# Nanobody substitutions against a WXG100 family protein

The target is a WXG100 family type VII secretion target from a Chloroflexota bacterium, possibly one domain of the full protein.

Target sequence: MPEEFSVDPESLLRASARFSLESVELDAALARLRESLSALGDVCGDDEQGHTFGAAYKPNVAKLDKAMANLVEGLGGIGDAFDVMATNYLGGDSASQVRSR

Starting nanobody, numbered sequentially: QVQLVESGGGLVQPGGSLRLSCAASGFTVSKRQMSWVRQAPGEGFEWVSSIMKSLPAVDGDSAKGRFTTSRDDAKNTLYLQMSNLQPEDTGVYYCATSSSPFDEDKPTSWGQGTQVTVSS

This is the structural model for those sequences.
Amino acid sequence: MPEEFSVDPESLLRASARFSLESVELDAALARLRESLSALGDVCGDDEQGHTFGAAYKPNVAKLDKAMANLVEGLGGIGDAFDVMATNYLGGDSASQVRSR
Amino acid sequence: QVQLVESGGGLVQPGGSLRLSCAASGFTVSKRQMSWVRQAPGEGFEWVSSIMKSLPAVDGDSAKGRFTTSRDDAKNTLYLQMSNLQPEDTGVYYCATSSSPFDEDKPTSWGQGTQVTVSS
């Protein structure tokens, strides 16, 4: 098909819902990960090798946690943006209805 | 602090009906996309429906024609009216909302769920 795009408003709403669902699922997975890590406590030893491992391990776990939390919020934001786009398209299309202005 | 509390689940016979409720606090349901999802034992989440800020609900394939999603803005509550329930509808039902950059920085949230069991 040529360059002409065709937007089905229901498909846009379904994409919105999909991103929001992915955000919820990732948030649930992150919550489970945090609970598992908390249950383990501090697994680094107090000797020099344990301190060296902990100095590398702990900042990387914190970076991963922040990255996953940001992705949760980003997926939700994408879903919300699709909701807004769908509202704008349907608002424009509703101009063909009698009660529409 | 955002909270979502699901209720209204239970045991029903095939062909029966249930109405699930999701009481929300800490945010306004009409300003966010709200969704119903479900999870059967040992399976992943399945999207049931979503209701947009100002648009009609959008149903997942499994729910089409049988379930109705609505909200009561005065009670800040989301509803799922389920009819003609079948054993395949058995699972834990959750309501959820994702974060919105257009509504104060409220995080993605979901409730603890309510059990729906459809069995003879």
């Amino acid at each position: 098909m040529p360059e002409e795009f065709s937007v089905d408003p229901e498909s846009l709403l379904r994409a919105s819902a999909r991103f929001s669902l992915e955000s919820v699922e990732l948030d649930a997975a992150l919550a489970r990960l945090r609970e598992s890590l908390s249950a383990l406590g501090d697994v680094c030893g107090d000797d020099e090798q344990g301190h060296t491992f902990g100095a590398a391990y702990k900042p990387n776990v914190a970076k991963l946690d922040k990255a996953m939390a940001n992705l949760v919020e980003g997926l939700g934001g994408i879903g919300d943006a699709f909701d807004v786009m769908a509202t704008n398209y349907l608002g424009g299309d509703s101009a063909s209805q009698v009660r529409s202005r | 602090q955002v909270q979502l509390v699901e209720s209204g689940g239970g045991l029903v016979q095939p062909g029966g009906s249930l109405r699930l409720s999701c009481a929300a606090s800490g945010f306004t349901v009409s300003k966010r996309q709200m969704s119903w999802v479900r999870q059967a034992p040992g399976e992943g989440f399945e999207w049931v429906s979503s209701i947009m800020k100002s648009l009609p609900a959008v149903d997942g394939d499994s729910a089409k024609g049988r379930f109705t999603t609505s909200r009561d803005d005065a009670k800040n509550t989301l509803y799922l009216q389920m009819s003609n329930l079948q054993p395949e509808d058995t699972g834990v039902y959750y309501c959820a909302t994702s974060s919105s950059p257009f509504d104060e920085d409220k995080p993605t949230s979901w409730g603890q769920g309510t059990q729906v069991t459809v069995s003879s």

All structures and binding effects here come from computation, and none has been measured.

## Q33E and T108L

On a quick pass, Q33E in CDR1 with T108L in CDR3 is predicted to hurt binding. Neither this variant nor the starting nanobody docks reliably, so contacts cannot explain the result. The starting sequence remains the baseline.

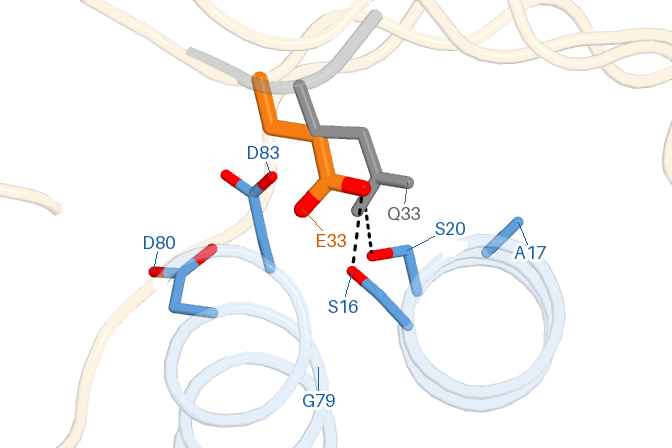
Q33E near target Ser16, Ser20 and Asp83, with the old side chain gray, the new one orange and target residues blue. Throughout, dashed lines are the polar contacts of just the one model drawn; the discussion ignores those that don't recur across predictions.

## Q33P and S100G

For the variant with Q33P and CDR3's S100G, predicted affinity declines. Both substitutions remove polar side chains and alter backbone flexibility, but without a dependable pose the cause stays open.

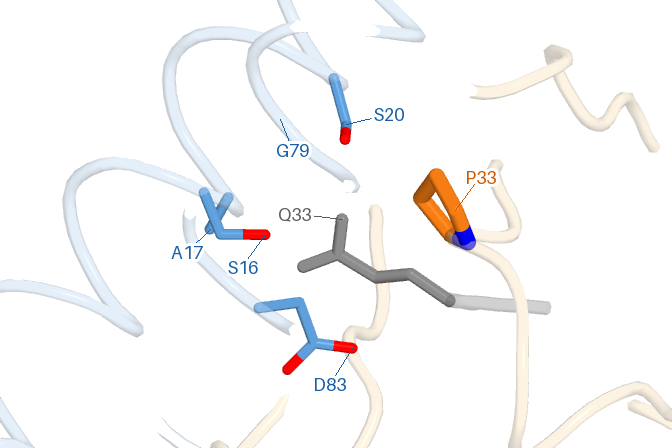
Q33P near target Ser16, Ser20 and Asp83.

## M52F

When introduced into the starting binder, M52F in CDR2 impairs predicted binding. A rigid ring replaces a flexible side chain, and the placement remains too uncertain to explain the loss.

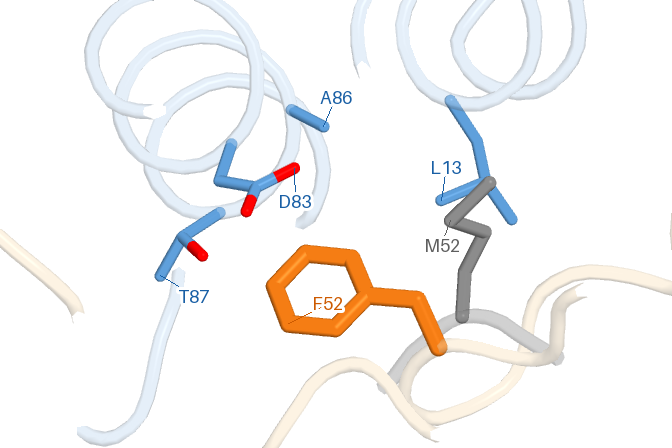
M52F near target Leu13 and Asp83, with the old binder laid onto the new pose.

## V58L and S98V

V58L in CDR2 with S98V in CDR3 improves predicted binding, and a credible pose emerges. Binder Leu58 rests against target Glu10, Leu13 and Arg14, while binder Val98 meets target Ser20 and Gly76. The longer leucine and the nonpolar valine plausibly bury more helical surface, though their contributions cannot be separated. Both enter the baseline.

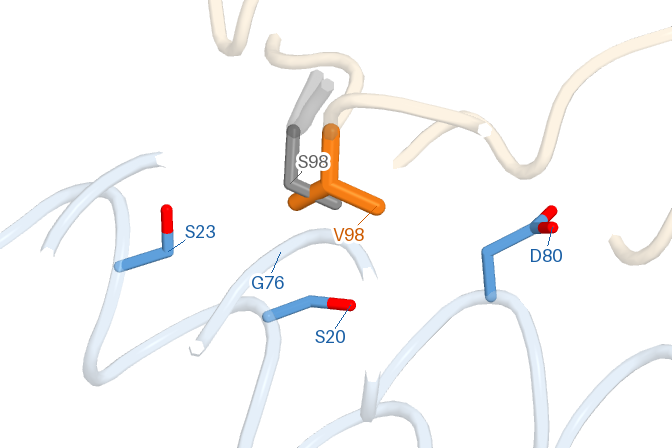
S98V near target Ser20 and Gly76.

## S50F and L55V

In the variant with S50F and L55V, both in CDR2, predicted recognition of the target is poorer. In the baseline, binder Ser50 just grazes target Ala17, and binder Leu55 lies against target Leu13 and Leu90. The variant has no trustworthy pose. Phenylalanine may crowd the interface, or valine may be too short to reach the leucines.

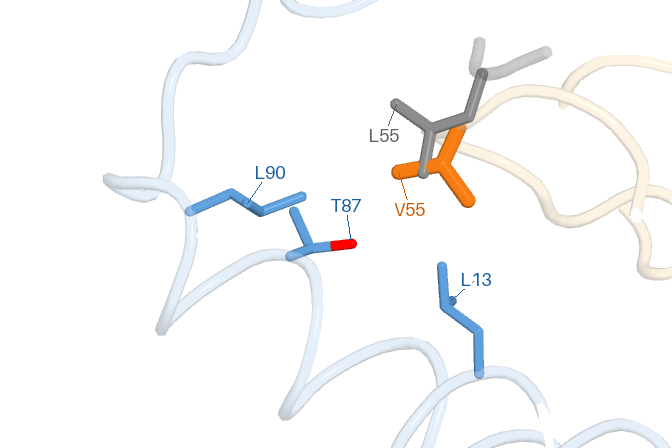
L55V near target Leu13, Thr87 and Leu90.

## Q33Y and V98Q

A first look at Q33Y with V98Q predicts a large loss of binding. Baseline Gln33 hydrogen-bonds to target Ser16 and Ser20, close to where binder Val98 sits. A bulky ring and a longer polar side chain may fit this area badly, but the variant cannot be placed reliably enough to tell.

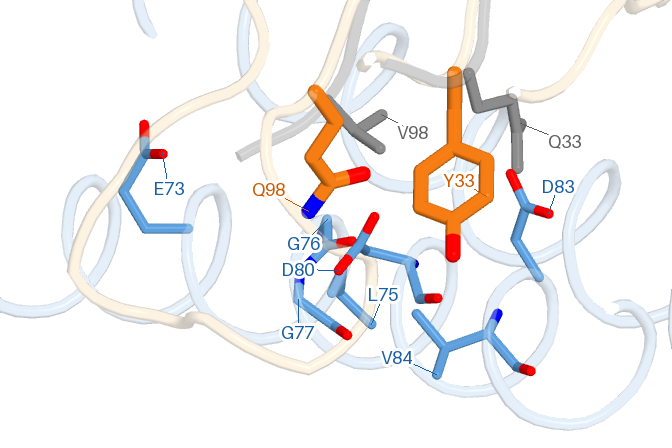
Q33Y and V98Q near target Gly76, Asp80 and Asp83, with the variant laid onto the earlier design's pose.

## P56V and S99G

For the variant with P56V in CDR2 and S99G in CDR3, predicted affinity improves. Binder Pro56 has no consistent partner, whereas Val56 reaches target Leu13. Binder Ser99 hydrogen-bonds to target Glu73 and the backbone of Glu73 and Gly77, while Gly99 only brushes target Gly76, Gly77 and Asp80.

Elsewhere, binder Gln33 gains a hydrogen bond to target Asp83, and binder Ala96 meets target Val24. Added nonpolar contact and a reseating of the loops may outweigh the lost hydrogen bonds. Both substitutions join the baseline.

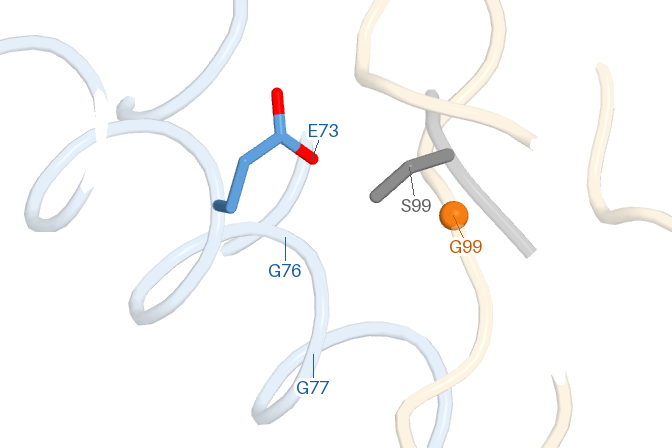
S99G near target Glu73, Gly76 and Gly77.

## L55V and V56P

Introduced together, L55V and V56P severely impair predicted binding. The defined pose disappears, including the contact of binder Val56 with target Leu13. Binder Leu55 has no lasting target contact in this baseline, so the damage may involve loop shape. Both variants carrying L55V lose their pose, although neither tests it alone.

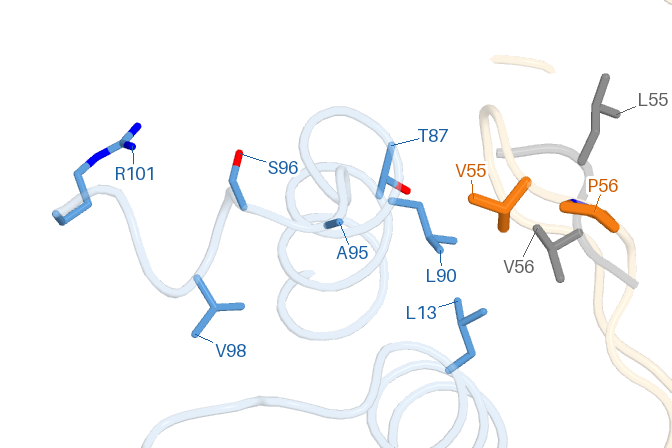
L55V and V56P near target Leu13, Thr87 and Leu90.

## Q33L and K53R

Q33L with CDR2's K53R weakens predicted binding. Leu33 touches target Asp83 but cannot make glutamine's hydrogen bonds to target Ser16, Ser20 and Asp83. Arg53 keeps lysine's salt bridge to target Asp80, adds one to Asp83 and contacts Val84, but loses the backbone hydrogen bond to Asp83. Binder Ala96 also leaves target Val24. The extra charge pairing apparently does not cover these losses.

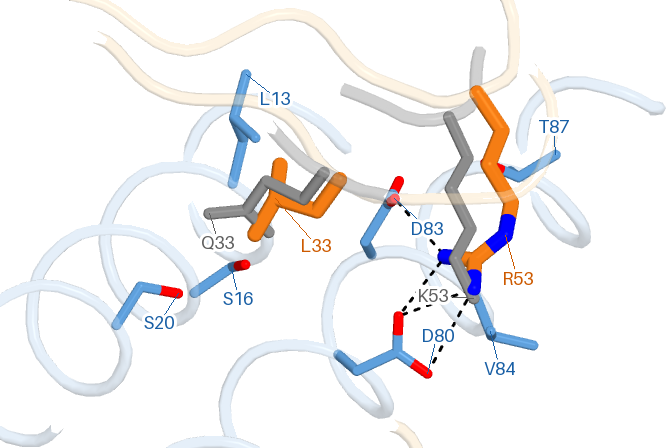
K53R and Q33L near target Ser16, Ser20, Asp80 and Asp83.

## M52F on the updated baseline

In this M52F variant, predicted recognition of the target is far better. Phe52 contacts the same target residues as methionine, Leu13 and Asp83, and its ring may fill the space more snugly. Binder Phe45 and Asp59 gain backbone hydrogen bonds to target Glu25 and Arg14, respectively, and binder Leu58 settles against target Glu10. Binder Ala96 loses its contact with target Val24, and binder Ser100 its hydrogen bond to target Asp80.

Phe52 is carried forward. The same substitution was unfavorable in the starting sequence, which suggests that the ring helps only once other residues have established the pose.

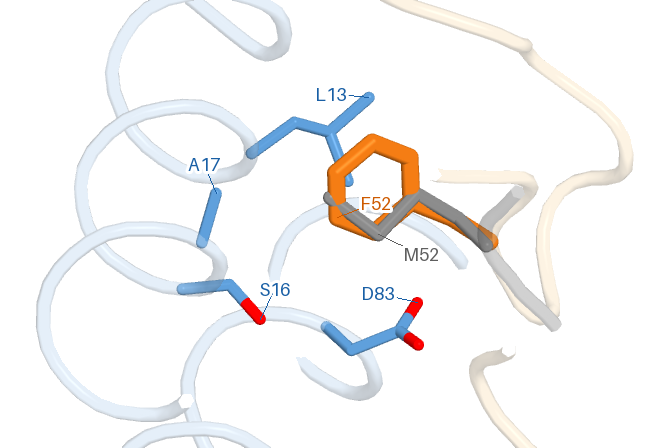
M52F near target Leu13, Ser16, Ala17 and Asp83.

## F52D

A quick check of F52D predicts much weaker binding. Asp52 still touches target Leu13, but it gives up the ring and puts a negative charge beside target Asp83, where repulsion is likely. Binder Gln33 and Lys53 lose their hydrogen bonds to that aspartate, and binder Phe45 loses its bond to target Glu25. A new contact between binder Val56 and target Leu90 does not compensate.

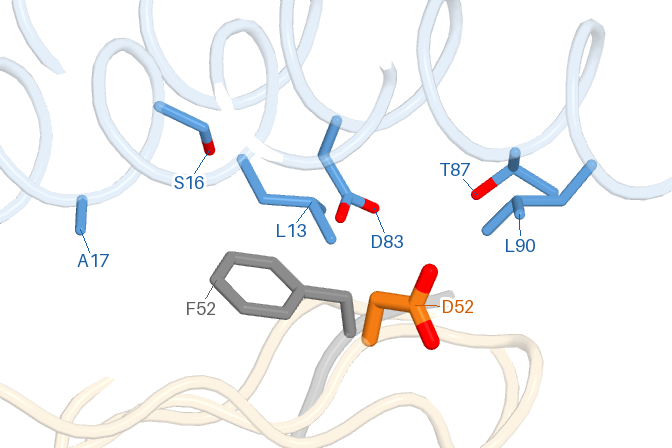
F52D near target Leu13 and Asp83.

## F52K and K53R

For the F52K and K53R variant, predicted affinity falls steeply, and no reliable pose remains. Positive charge might seem suited to target Asp80 and Asp83, but binder Phe52 also covers the nonpolar target Leu13. Losing that cover is a plausible cause, although Arg53 may contribute.

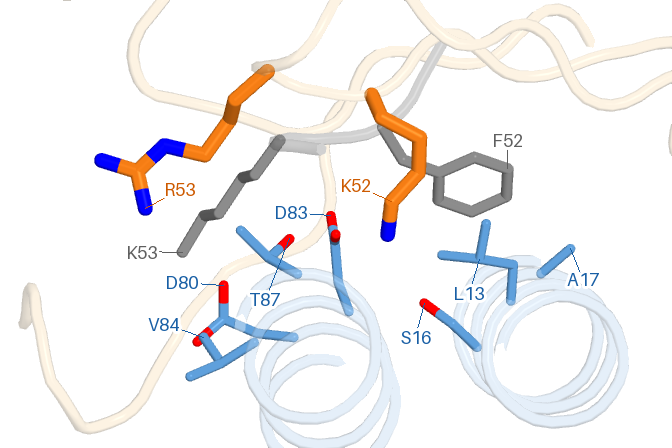
F52K and K53R near target Leu13, Asp80 and Asp83, with the variant laid onto the earlier design's pose.

## V56I and T108S

When introduced into this binder, V56I and T108S strongly impair predicted binding. Ile56 keeps the contact with target Leu13. Baseline Thr108 nestles against target Ser23, Val24 and Val72, with a hydrogen bond to Ser23 and a backbone one to Glu73. Ser108, lacking the methyl group, only skims target Ser23, Asp27 and Val72.

Binder Trp47 gains contact with target Leu21, but binder Val37 and Phe45 pull away from target Leu21 and Val24, and binder Gln33 loses its bond to target Asp83. The contacts point toward T108S, without isolating it.

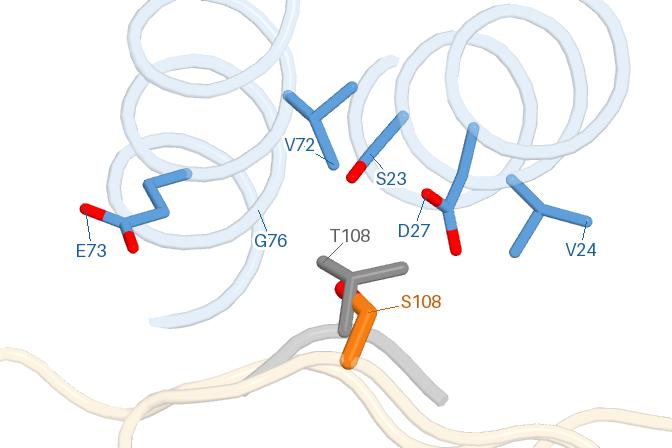
T108S near target Ser23, Val24, Val72 and Glu73.

## K53V and V56N

K53V with V56N weakens predicted binding. Val53 preserves the packing and backbone hydrogen bond with target Asp83 but cannot form lysine's salt bridge to target Asp80. Asn56 still touches target Leu13, though a polar amide probably suits it less. The hydrogen bonds from binder Gln33 to target Asp83 and binder Phe45 to target Glu25 also disappear.

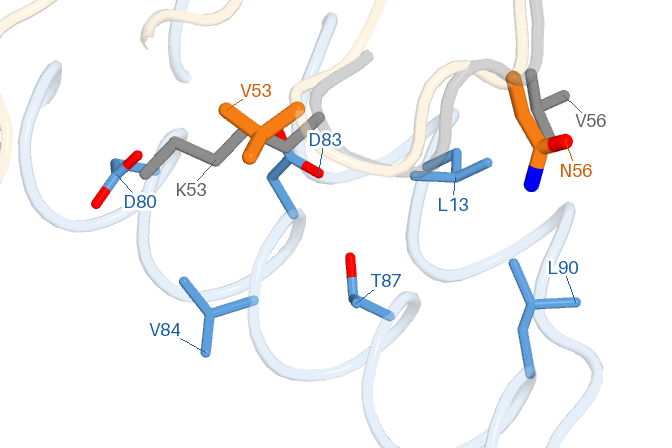
K53V and V56N near target Leu13, Asp80 and Asp83.

## Q33E

In the Q33E variant, predicted recognition of the target is essentially intact. Glu33 keeps the hydrogen bonds to target Ser16 and Ser20, but trades the one to Asp83 for a close approach of like charges. This tolerance suggests that the serines are the more important partners. The baseline keeps Gln33.

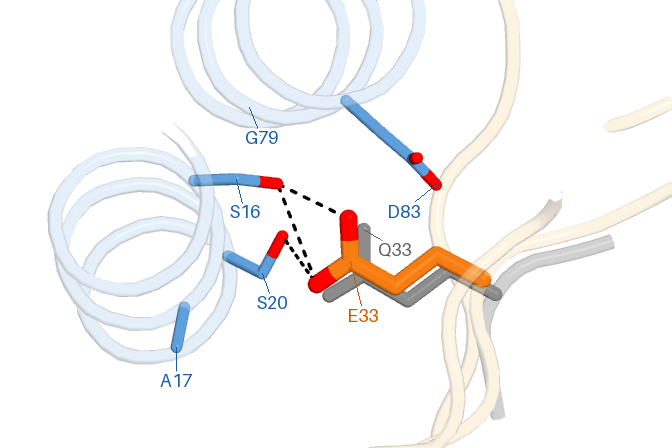
Q33E near target Ser16, Ser20 and Asp83.

## P101S

On a quick pass, P101S in CDR3 looks binding-neutral in the predictions. Binder Pro101 lies against target Gly77, whereas serine finds no stable partner, and binder Gln33 loses its bond to target Asp83. Neither contact seems essential, and the baseline keeps Pro101.

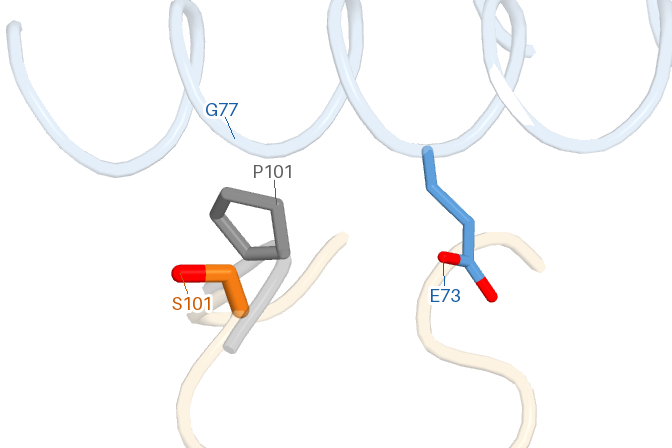
P101S near target Glu73 and Gly77.

## The resulting design

The best design carries M52F, P56V, V58L, S98V and S99G. It is predicted to bind far better than the start, with moderate confidence in the modelled interface.

Final sequence: QVQLVESGGGLVQPGGSLRLSCAASGFTVSKRQMSWVRQAPGEGFEWVSSIFKSLVALDGDSAKGRFTTSRDDAKNTLYLQMSNLQPEDTGVYYCATVGSPFDEDKPTSWGQGTQVTVSS

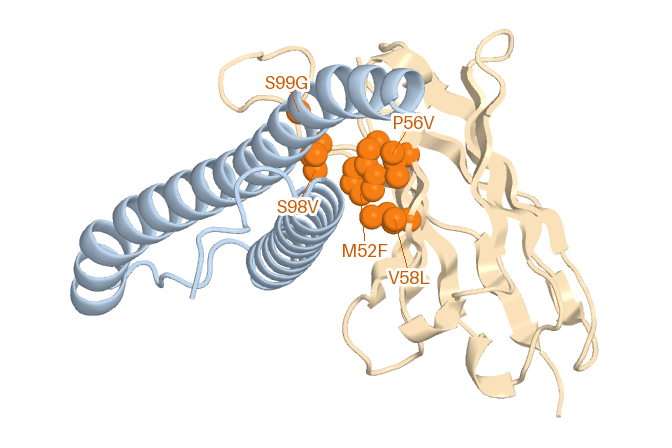
The final complex, with the target pale blue, the binder pale orange and side chains that differ from the start as orange spheres.

## What the predictions favor

The predictions favor nonpolar cover for target Leu13, supplied by an aromatic ring at binder position 52 together with Val56 and Leu58. Beside this patch, they favor a positive side chain, binder Lys53, facing target Asp80, and a hydrogen-bonding one, binder Gln33 or Glu33, facing target Ser16 and Ser20.

In CDR3, the favored design has compact Val98 against target Gly76, glycine at 99, and Thr108 offering both packing and hydrogen bonding around target Ser23 and Val24. Binder framework residues Val37, Phe45, Trp47 and Trp110 cover the helix from target Ala17 to Ala28, though none was varied.

The clearest thing to avoid is negative charge at binder position 52. Variants with lysine there, valine at 55, serine at 108, glutamine at 98, or leucine or tyrosine at 33 are also disfavored, but each carries a second substitution that may share the blame.